# Shaping a minibinder for a Haloplanus PEP-utilizing enzyme

Our target is a PEP-utilizing enzyme from Haloplanus: MAEGFHYTGASIINGTSASTGRATGYAHCVEVDLPEGDRLRFEHIHGVENIQEGDIVVMPDLLPAMCEWVDDADGFVVYGEERLTGRGSTYARQLEIPAVIDCPDIQSKVSTGDVLTVDCNAQWVLIHDQETS

We start from this minibinder: NEEELVKKMYETIAKFRKKYPSELLYKEDDEIMFAIEGKKKKFNIWTYINEDVEIELIVWEKKKRKFQVFVFKKVSDFAKKLKELLEN

Predicted complex (target, then binder):
């Protein structure tokens, strides 16, 4: 049941592909506690220790301190300001992890446990309807 | 101070990058990621100045997702670790 994905419908979030490939997995949305006006630092990001093997990690940025925690992920969605020459994009390419960036709206549309497909050929993230959550 | 630490960090990295074949992957004012070929192994290296104003060194072998993380207050210790990684 939970190991098989059934697509009864899907929402599309267009983005920019930072790497190649395609991955489907459970979303893990890191939690961000950033006071208004502050610069994002690792201390503002929570929940990385709960990332599971095969997850699609949804994050504002891939800070260097996060690398030990995201190494078992199957894909990345980076929704903050990220460039193709940026650190998260570079990391994804070096590790051959499918990554889509430039997805600012994804925070309001995806929750941890949702099923996502990161598709670098299509340059999108699919949010799948799921029988279980 | 932080500016001086960043300068010394980059000077140290430049020394090793002249000695061993390397490729720049990513660079900002206080952060760099590069590939470099040591005597036995090829590494990806990600080095930055952390929030405590220390040099943080993240190292993995190309195509392997096995990371080592080291933190240094002194540039000399950072240089020593790089030498160890690249010469062994």
């Amino acid at each position: 049941m939970a190991e098989g994905f059934h697509y009864t419908g899907a929402s599309i979030i267009n983005g920019t592909s930072a790497s190649t490939g395609r991955a489907t997995g459970y979303a893990h949305c890191v939690e961000v506690d950033l006071p208004e006006g502050d610069r994002l630092r690792f201390e503002h990001i929570h929940g990385v220790e709960n990332i599971q093997e095969g997850d699609i990690v949804v994050m504002p940025d891939l800070l260097p301190a996060m690398c030990e925690w995201v190494d078992d992920a199957d894909g990345f969605v980076v929704y903050g300001e990220e460039r193709l020459t940026g650190r998260g994009s570079t990391y994804a390419r070096q590790l051959e992890i499918p990554a889509v960036i430039d997805c600012p709206d994804i925070q309001s549309k995806v929750s941890t446990g949702d099923v996502l497909t990161v598709d670098c050929n299509a340059q999108w993230v699919l949010i799948h309807d799921q029988e279980t959550s | 101070n932080e500016e001086e630490l960043v300068k010394k960090m980059y000077e140290t990295i430049a020394k090793f990058r002249k000695k061993y074949p390397s490729e720049l992957l990513y660079k900002e004012d206080d952060e760099i990621m590069f590939a470099i070929e040591g005597k036995k192994k090829k590494f990806n290296i990600w080095t930055y100045i952390n929030e405590d104003v220390e040099i943080e060194l993240i190292v993995w072998e190309k195509k392997k997702r096995k990371f080592q993380v080291f933190v240094f207050k002194k540039v000399s210790d950072f240089a020593k670790k790089l030498k160890e990684l690249l010469e062994n």

Every structure and outcome here is a computed prediction, and none has been tested by experiment.

## The sheet facing target R87 and Q94

We begin with W46→L. On the binder's third strand, W46 lies against target L62, L63, P64, R87 and Y91. In the prediction, this variant behaves as a compromised binder, so the starting sequence remains our working design. No reliable binding position emerges. Leucine is still hydrophobic, but probably too small to span the patch that tryptophan covers.

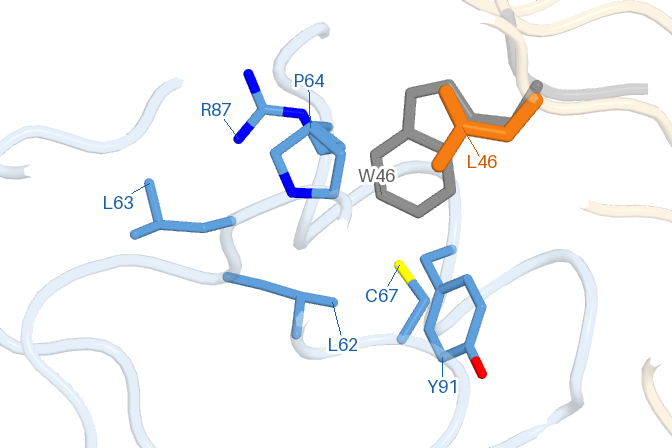
W46→L beside target L62, L63, P64, R87 and Y91, with the old side chain gray, the new one orange and the target's residues blue. Here and below, any dashes link polar atoms that lie close in one sampled model; some don't hold up in repeat predictions, and the text doesn't count them.

Next comes Y26→S, on the first strand, where the tyrosine rests on target G86 and R87. The computed verdict is probably a worse binder, and we keep tyrosine. The complex becomes uncertain. Glycine leaves its backbone open to a flat ring, and serine likely cannot reach it.

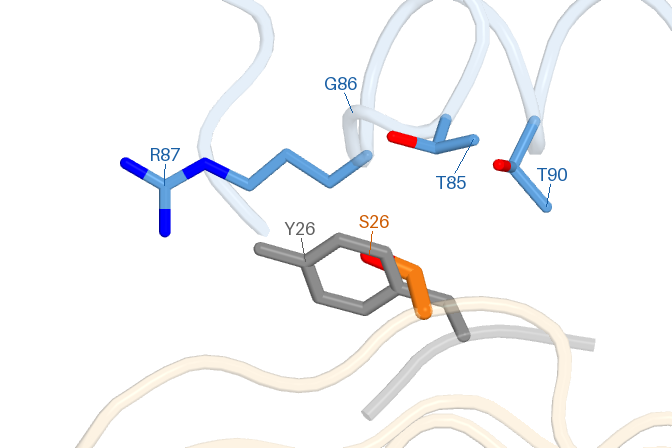
Y26→S with target G86 and R87.

Now take L25→I/E28→D. Binder L25 touches target Q94, while E28 has no lasting partner. This variant is expected to bind far less avidly than the working design, and we drop it. Its placement is unresolved. Isoleucine branches closer to the backbone and may fit poorly, though we cannot excuse E28→D.

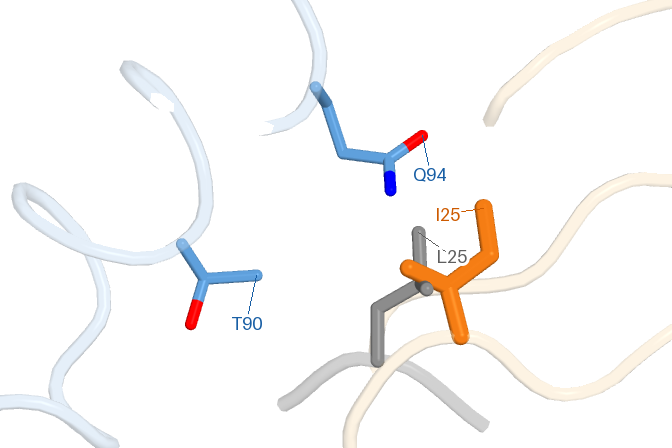
L25→I with target T90 and Q94.

## The sheet and the loop near target D71

W46→R/R65→H changes the tryptophan over target P64 and Y91 together with a loop arginine. Binder R65 hydrogen-bonds to the backbone of target D71 and A73 and leans on D71, L95 and I97. The modelled variant behaves as a severely compromised binder and is set aside. It finds no clear docking position. Putting a charge on a largely nonpolar patch is plausibly costly, and histidine may fall short of that backbone.

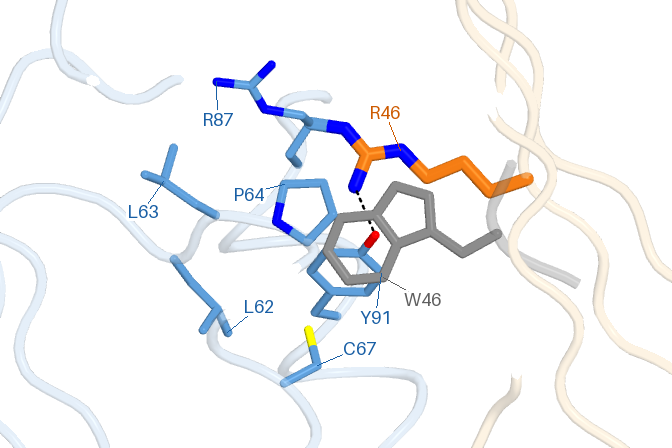
W46→R among target L62, L63, P64, R87 and Y91.

In Y26→F/E31→D/R65→K, we alter the ring on target G86 and R87, the second-strand glutamate that forms a salt bridge with R87, and the arginine at the target's backbone. The prediction reads as probably a worse binder, so none is kept. We get no trustworthy contacts. Each mutation stays within its chemical family, which suggests that a hydroxyl, reach or hydrogen-bond geometry matters somewhere.

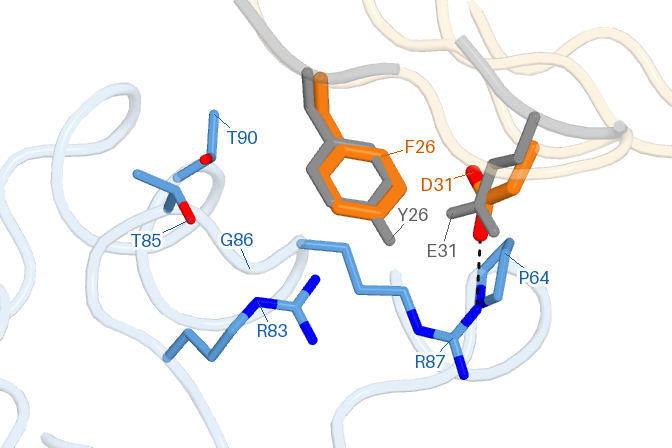
Y26→F and E31→D near target P64, G86 and R87.

E31→D/Y48→W/R65→H again changes the partners of target R87 and D71, along with binder Y48, which sits on target P64. We expect it to bind less avidly than the working design, which stands. The binding arrangement is unclear. Shorter side chains could miss their polar partners, or the larger ring could crowd the proline.

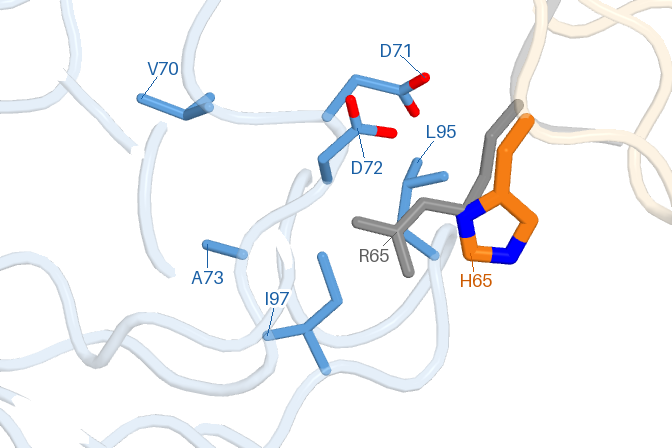
R65→H near target D71, A73, L95 and I97.

Consider Y26→G/K62→R. The tyrosine covers target G86 and R87, and the loop lysine only grazes target Q94. This variant is computed to be a badly compromised binder, and we leave it behind. It cannot be placed with confidence. Glycine removes the ring and tends to destabilize strands, a plausible cause, although the mutations are not separated.

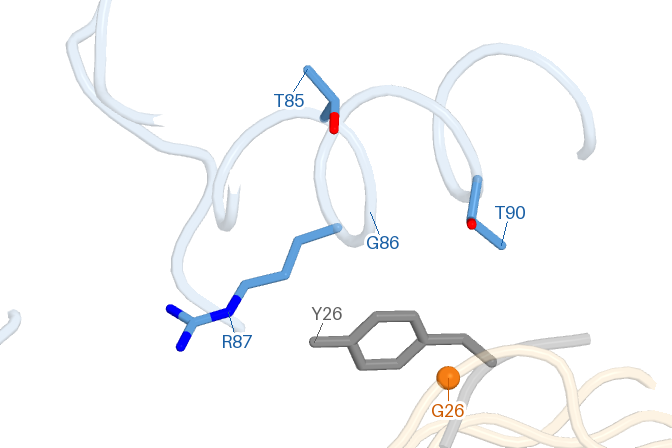
Y26→G beside target G86 and R87.

## Around the target helix bearing T90, Y91 and Q94

With L25→S/N44→H/Y48→F, we change the leucine against target Q94, the asparagine hydrogen-bonded to it, and the tyrosine on target P64. The computed reading is probably a much worse binder, so the working design holds. No dependable complex appears. Disturbing both partners of Q94 may be responsible, but the tyrosine's lost hydroxyl could also count.

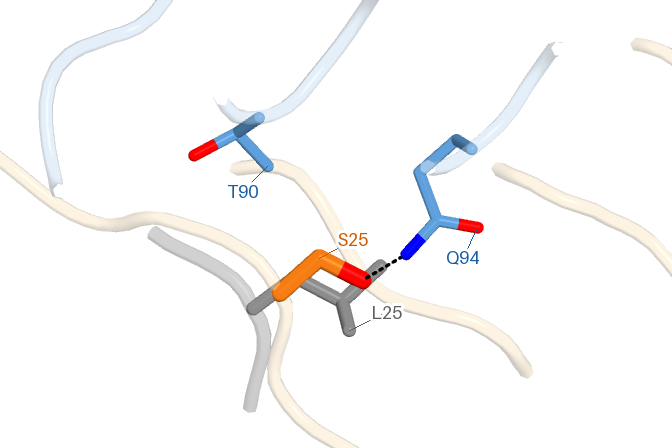
L25→S facing target T90 and Q94.

Our next design is M33→F, on the second strand, where methionine contacts target T90. It is predicted to bind more avidly than the working design, and we carry it forward. Phenylalanine keeps T90 and also reaches target Y91. Nearby, binder L25 now meets T90, and N44 settles against Q94. A rigid aromatic ring likely fills the space against this helix better than a flexible chain.

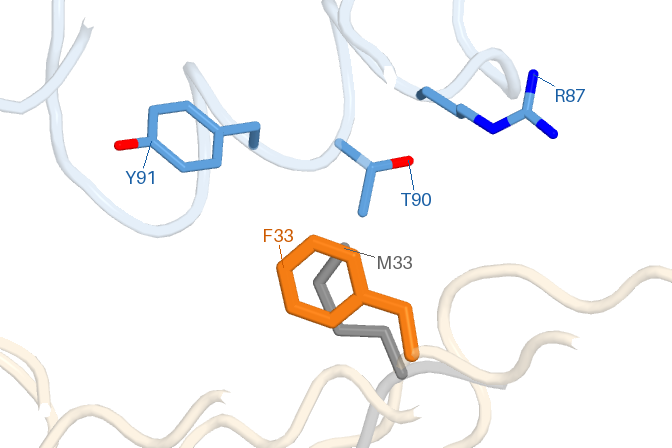
M33→F with target R87, T90 and Y91.

On that background comes W46→M/K63→Y/R65→L. Binder W46 covers its patch, now including target C67; K63 pairs with target E96; and R65 holds the backbone of target D71 and A73. In the model, this behaves as a heavily compromised binder, and we discard it. Its position is indeterminate. The broad ring, the salt bridge and the arginine's hydrogen-bond donors all go, and any of those losses could contribute.

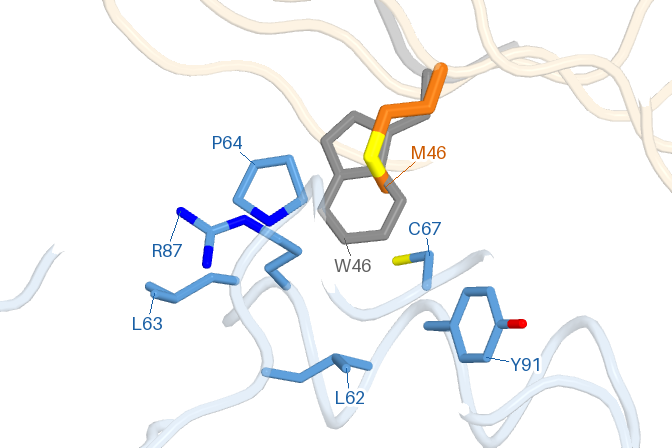
W46→M against target L62, L63, P64, C67 and Y91.

Y26→H/E31→Q/R65→I replaces the tyrosine on target G86 and R87, the glutamate at R87 and P64, and the arginine bonded to D71 and A73. The forecast is probably a far worse binder, so nothing carries over. The new contacts cannot be read reliably. Neutral glutamine cannot form a salt bridge and isoleucine's side chain cannot hydrogen-bond, so lost polar anchoring is a reasonable guess.

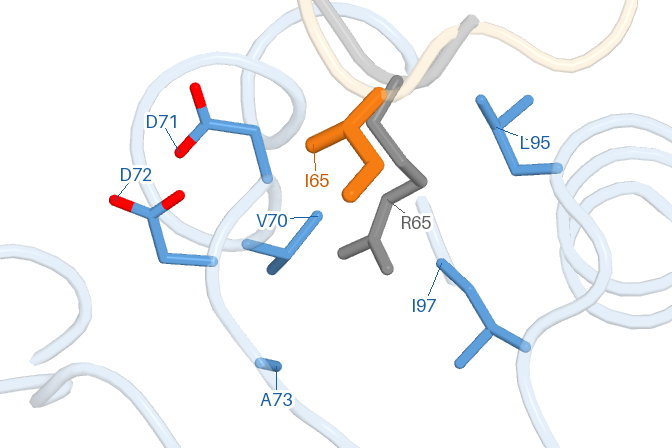
R65→I, laid onto the earlier design's pose, near target D71, A73 and I97.

Now try L25→F/E51→Y/K66→M. Binder L25 touches target T90 and Q94, E51 sits near the like-charged target E43, and K66 has no regular contact. The variant is expected to bind much less avidly than the working design and is dropped. No convincing complex forms. Any relief from charge repulsion seems outweighed, perhaps because phenylalanine crowds the helix.

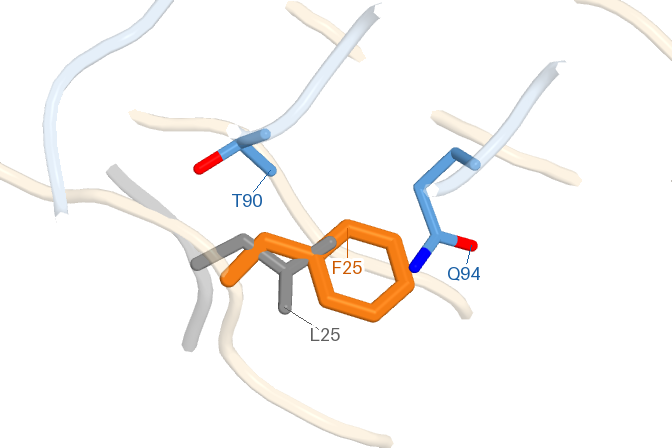
L25→F beside target T90 and Q94.

Then we have N44→I/L85→V. The asparagine hydrogen-bonds to target Q94 and rests against it, while L85, in the binder's second helix, makes no steady target contact. The predicted variant behaves as an improved binder and becomes our working design. I44 still touches Q94, without the hydrogen bond, and V85 stays out of the interface. Isoleucine suits strands and may fit glutamine's methylene groups well, but we cannot divide the credit.

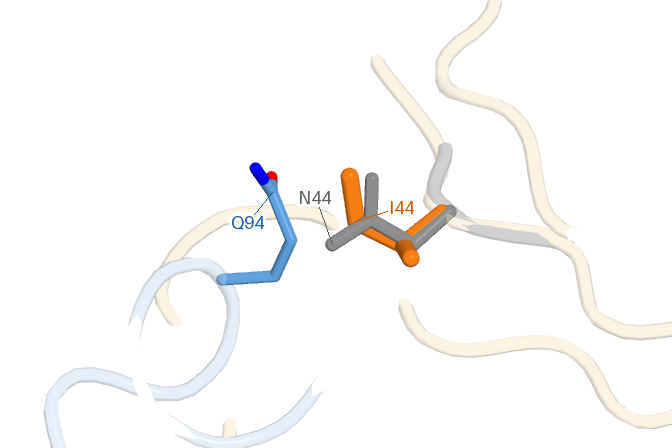
N44→I next to target Q94.

## The rim near target E43 and the neighboring strands

Y26→I/E51→M/R65→Q changes the ring on target G86 and R87, the glutamate near target E43, and the arginine at target D71, A73 and I97. The computed assessment is probably a worse binder, and we pass on it. I26 contacts R87 and T90 but not G86, M51 lies against E43, and Q65 has no stable partner. The new packing apparently fails to repay what the ring and arginine provided.

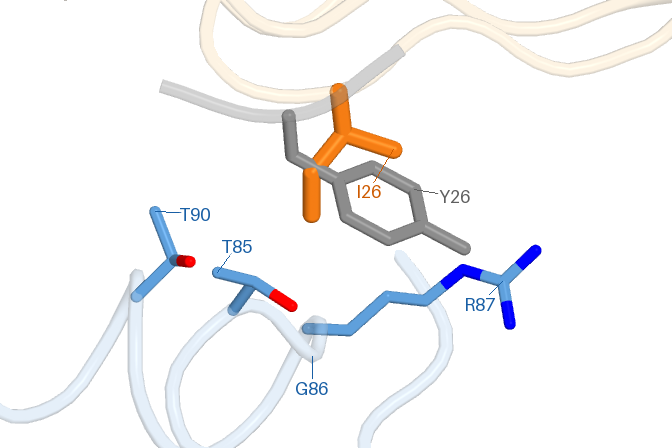
Y26→I with target G86, R87 and T90.

In L25→I/W46→Y/E51→D, the leucine touches target T90 and Q94, the tryptophan spans the patch around target P64, and the glutamate neighbors target E43. We predict far less avid binding than for the working design, which we retain. The docking is uncertain. Tyrosine may cover too little, consistent with the other replacements of W46, but L25→I has also appeared in a much poorer design.

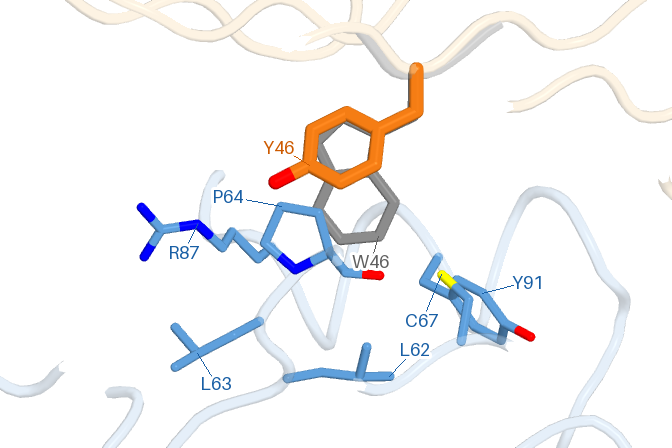
W46→Y, laid onto the earlier design's pose, among target L62, P64, R87 and Y91.

L25→F/Y48→K/E51→K revisits the leucine on target T90 and Q94, the tyrosine on target P64, and the acid near target E43. The modelled variant behaves as a greatly compromised binder and is not kept. It has no well-defined placement. Although K51 could in principle attract E43, extra bulk at 25 or a missing ring at 48 may cost more.

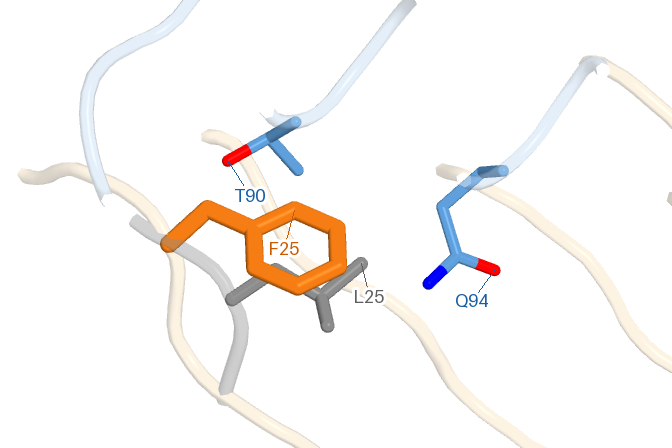
L25→F against target T90 and Q94.

## Along the target helix bearing P64, C67 and E68

Turn to E31→R/F33→H/F67→V. Binder E31 bridges to target R87 and touches P64, F33 meets target T90 and Y91, and the loop's F67 covers target C67, E68 and D71. The prediction says probably a much worse binder, so we keep the working design. No credible arrangement emerges. An arginine facing R87 should turn attraction into repulsion, though the other mutations may contribute.

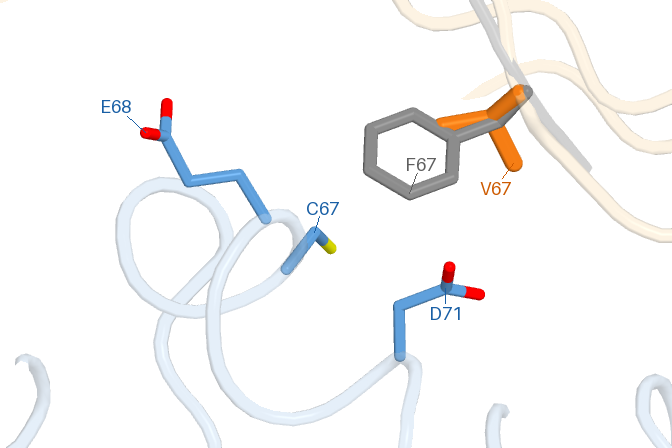
F67→V, laid onto the earlier design's pose, near target C67, E68 and D71.

A35→T/F67→P/V75→A changes that same ring on target C67, E68 and D71, plus two binder residues without persistent target contacts. It is expected to bind more avidly than the working design, and we adopt all three mutations. T35 just brushes target Q94, P67 only skims C67 and D71, and A75 remains unengaged. Meanwhile, binder K66 gains a salt bridge to D71. Proline may shape the loop to present that lysine, but no design isolates its effect.

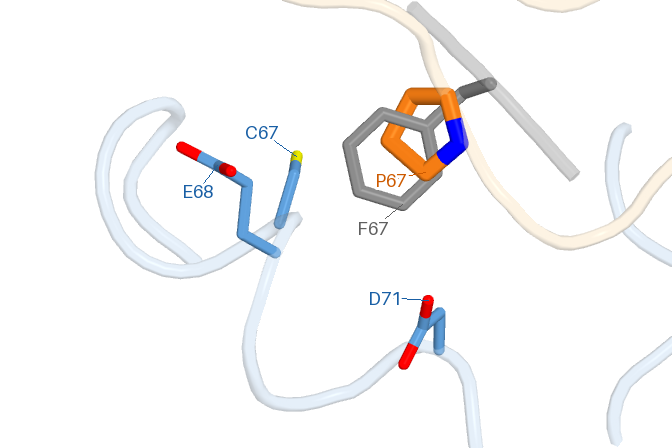
F67→P with target C67, E68 and D71.

Now consider I44→M/Y48→K. The isoleucine touches target Q94, and the tyrosine lies over target P64 and A65. In the prediction, this behaves as a strongly compromised binder, and we decline it. M44 reaches Q94 and L95, K48 keeps P64 but loses A65, and binder E31 slips off P64. Poorer coverage around the proline is a plausible cause, though methionine's flexibility could also matter.

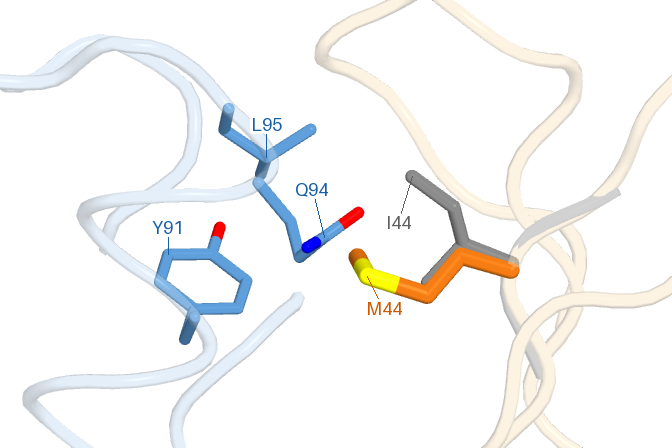
I44→M near target Y91, Q94 and L95.

## The whole interface

The best design overall carries M33→F/A35→T/N44→I/F67→P/V75→A/L85→V. It is predicted to be a far better binder than the start, with a confidently modelled interface.

Here is its sequence: NEEELVKKMYETIAKFRKKYPSELLYKEDDEIFFTIEGKKKKFIIWTYINEDVEIELIVWEKKKRKPQVFVFKKASDFAKKLKEVLEN

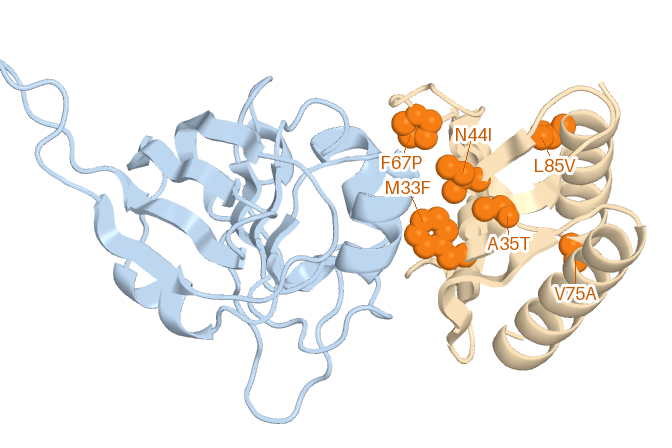
The whole final complex, with the target pale blue, the binder pale orange and the side chains that differ from the start as orange spheres.

So what does this target want? The predictions favor a sheet presenting broad aromatic side chains. Binder W46 spans the patch around target P64 and Y91, Y26 covers G86 and R87, and Y48 covers P64 and A65. Binder F33, against target T90 and Y91, is the only gain traced to a single mutation. Binder I58 and W60 extend this nonpolar face, though neither is varied here.

Beside target Q94, the favored binder residues are the aliphatic L25 and I44. Around the edge, the predictions prefer long, charged side chains: binder E31 for target R87, R65 for the backbone at A73, and K66 for D71. An aromatic ring at binder position 67 appears dispensable, at least with proline and its companion mutations.

The predictions argue most directly against shrinking binder W46 or Y26. More tentatively, since these mutations come in combinations, they disfavor replacing L25 or R65, shortening E31 or changing its charge, and putting lysine at position 48.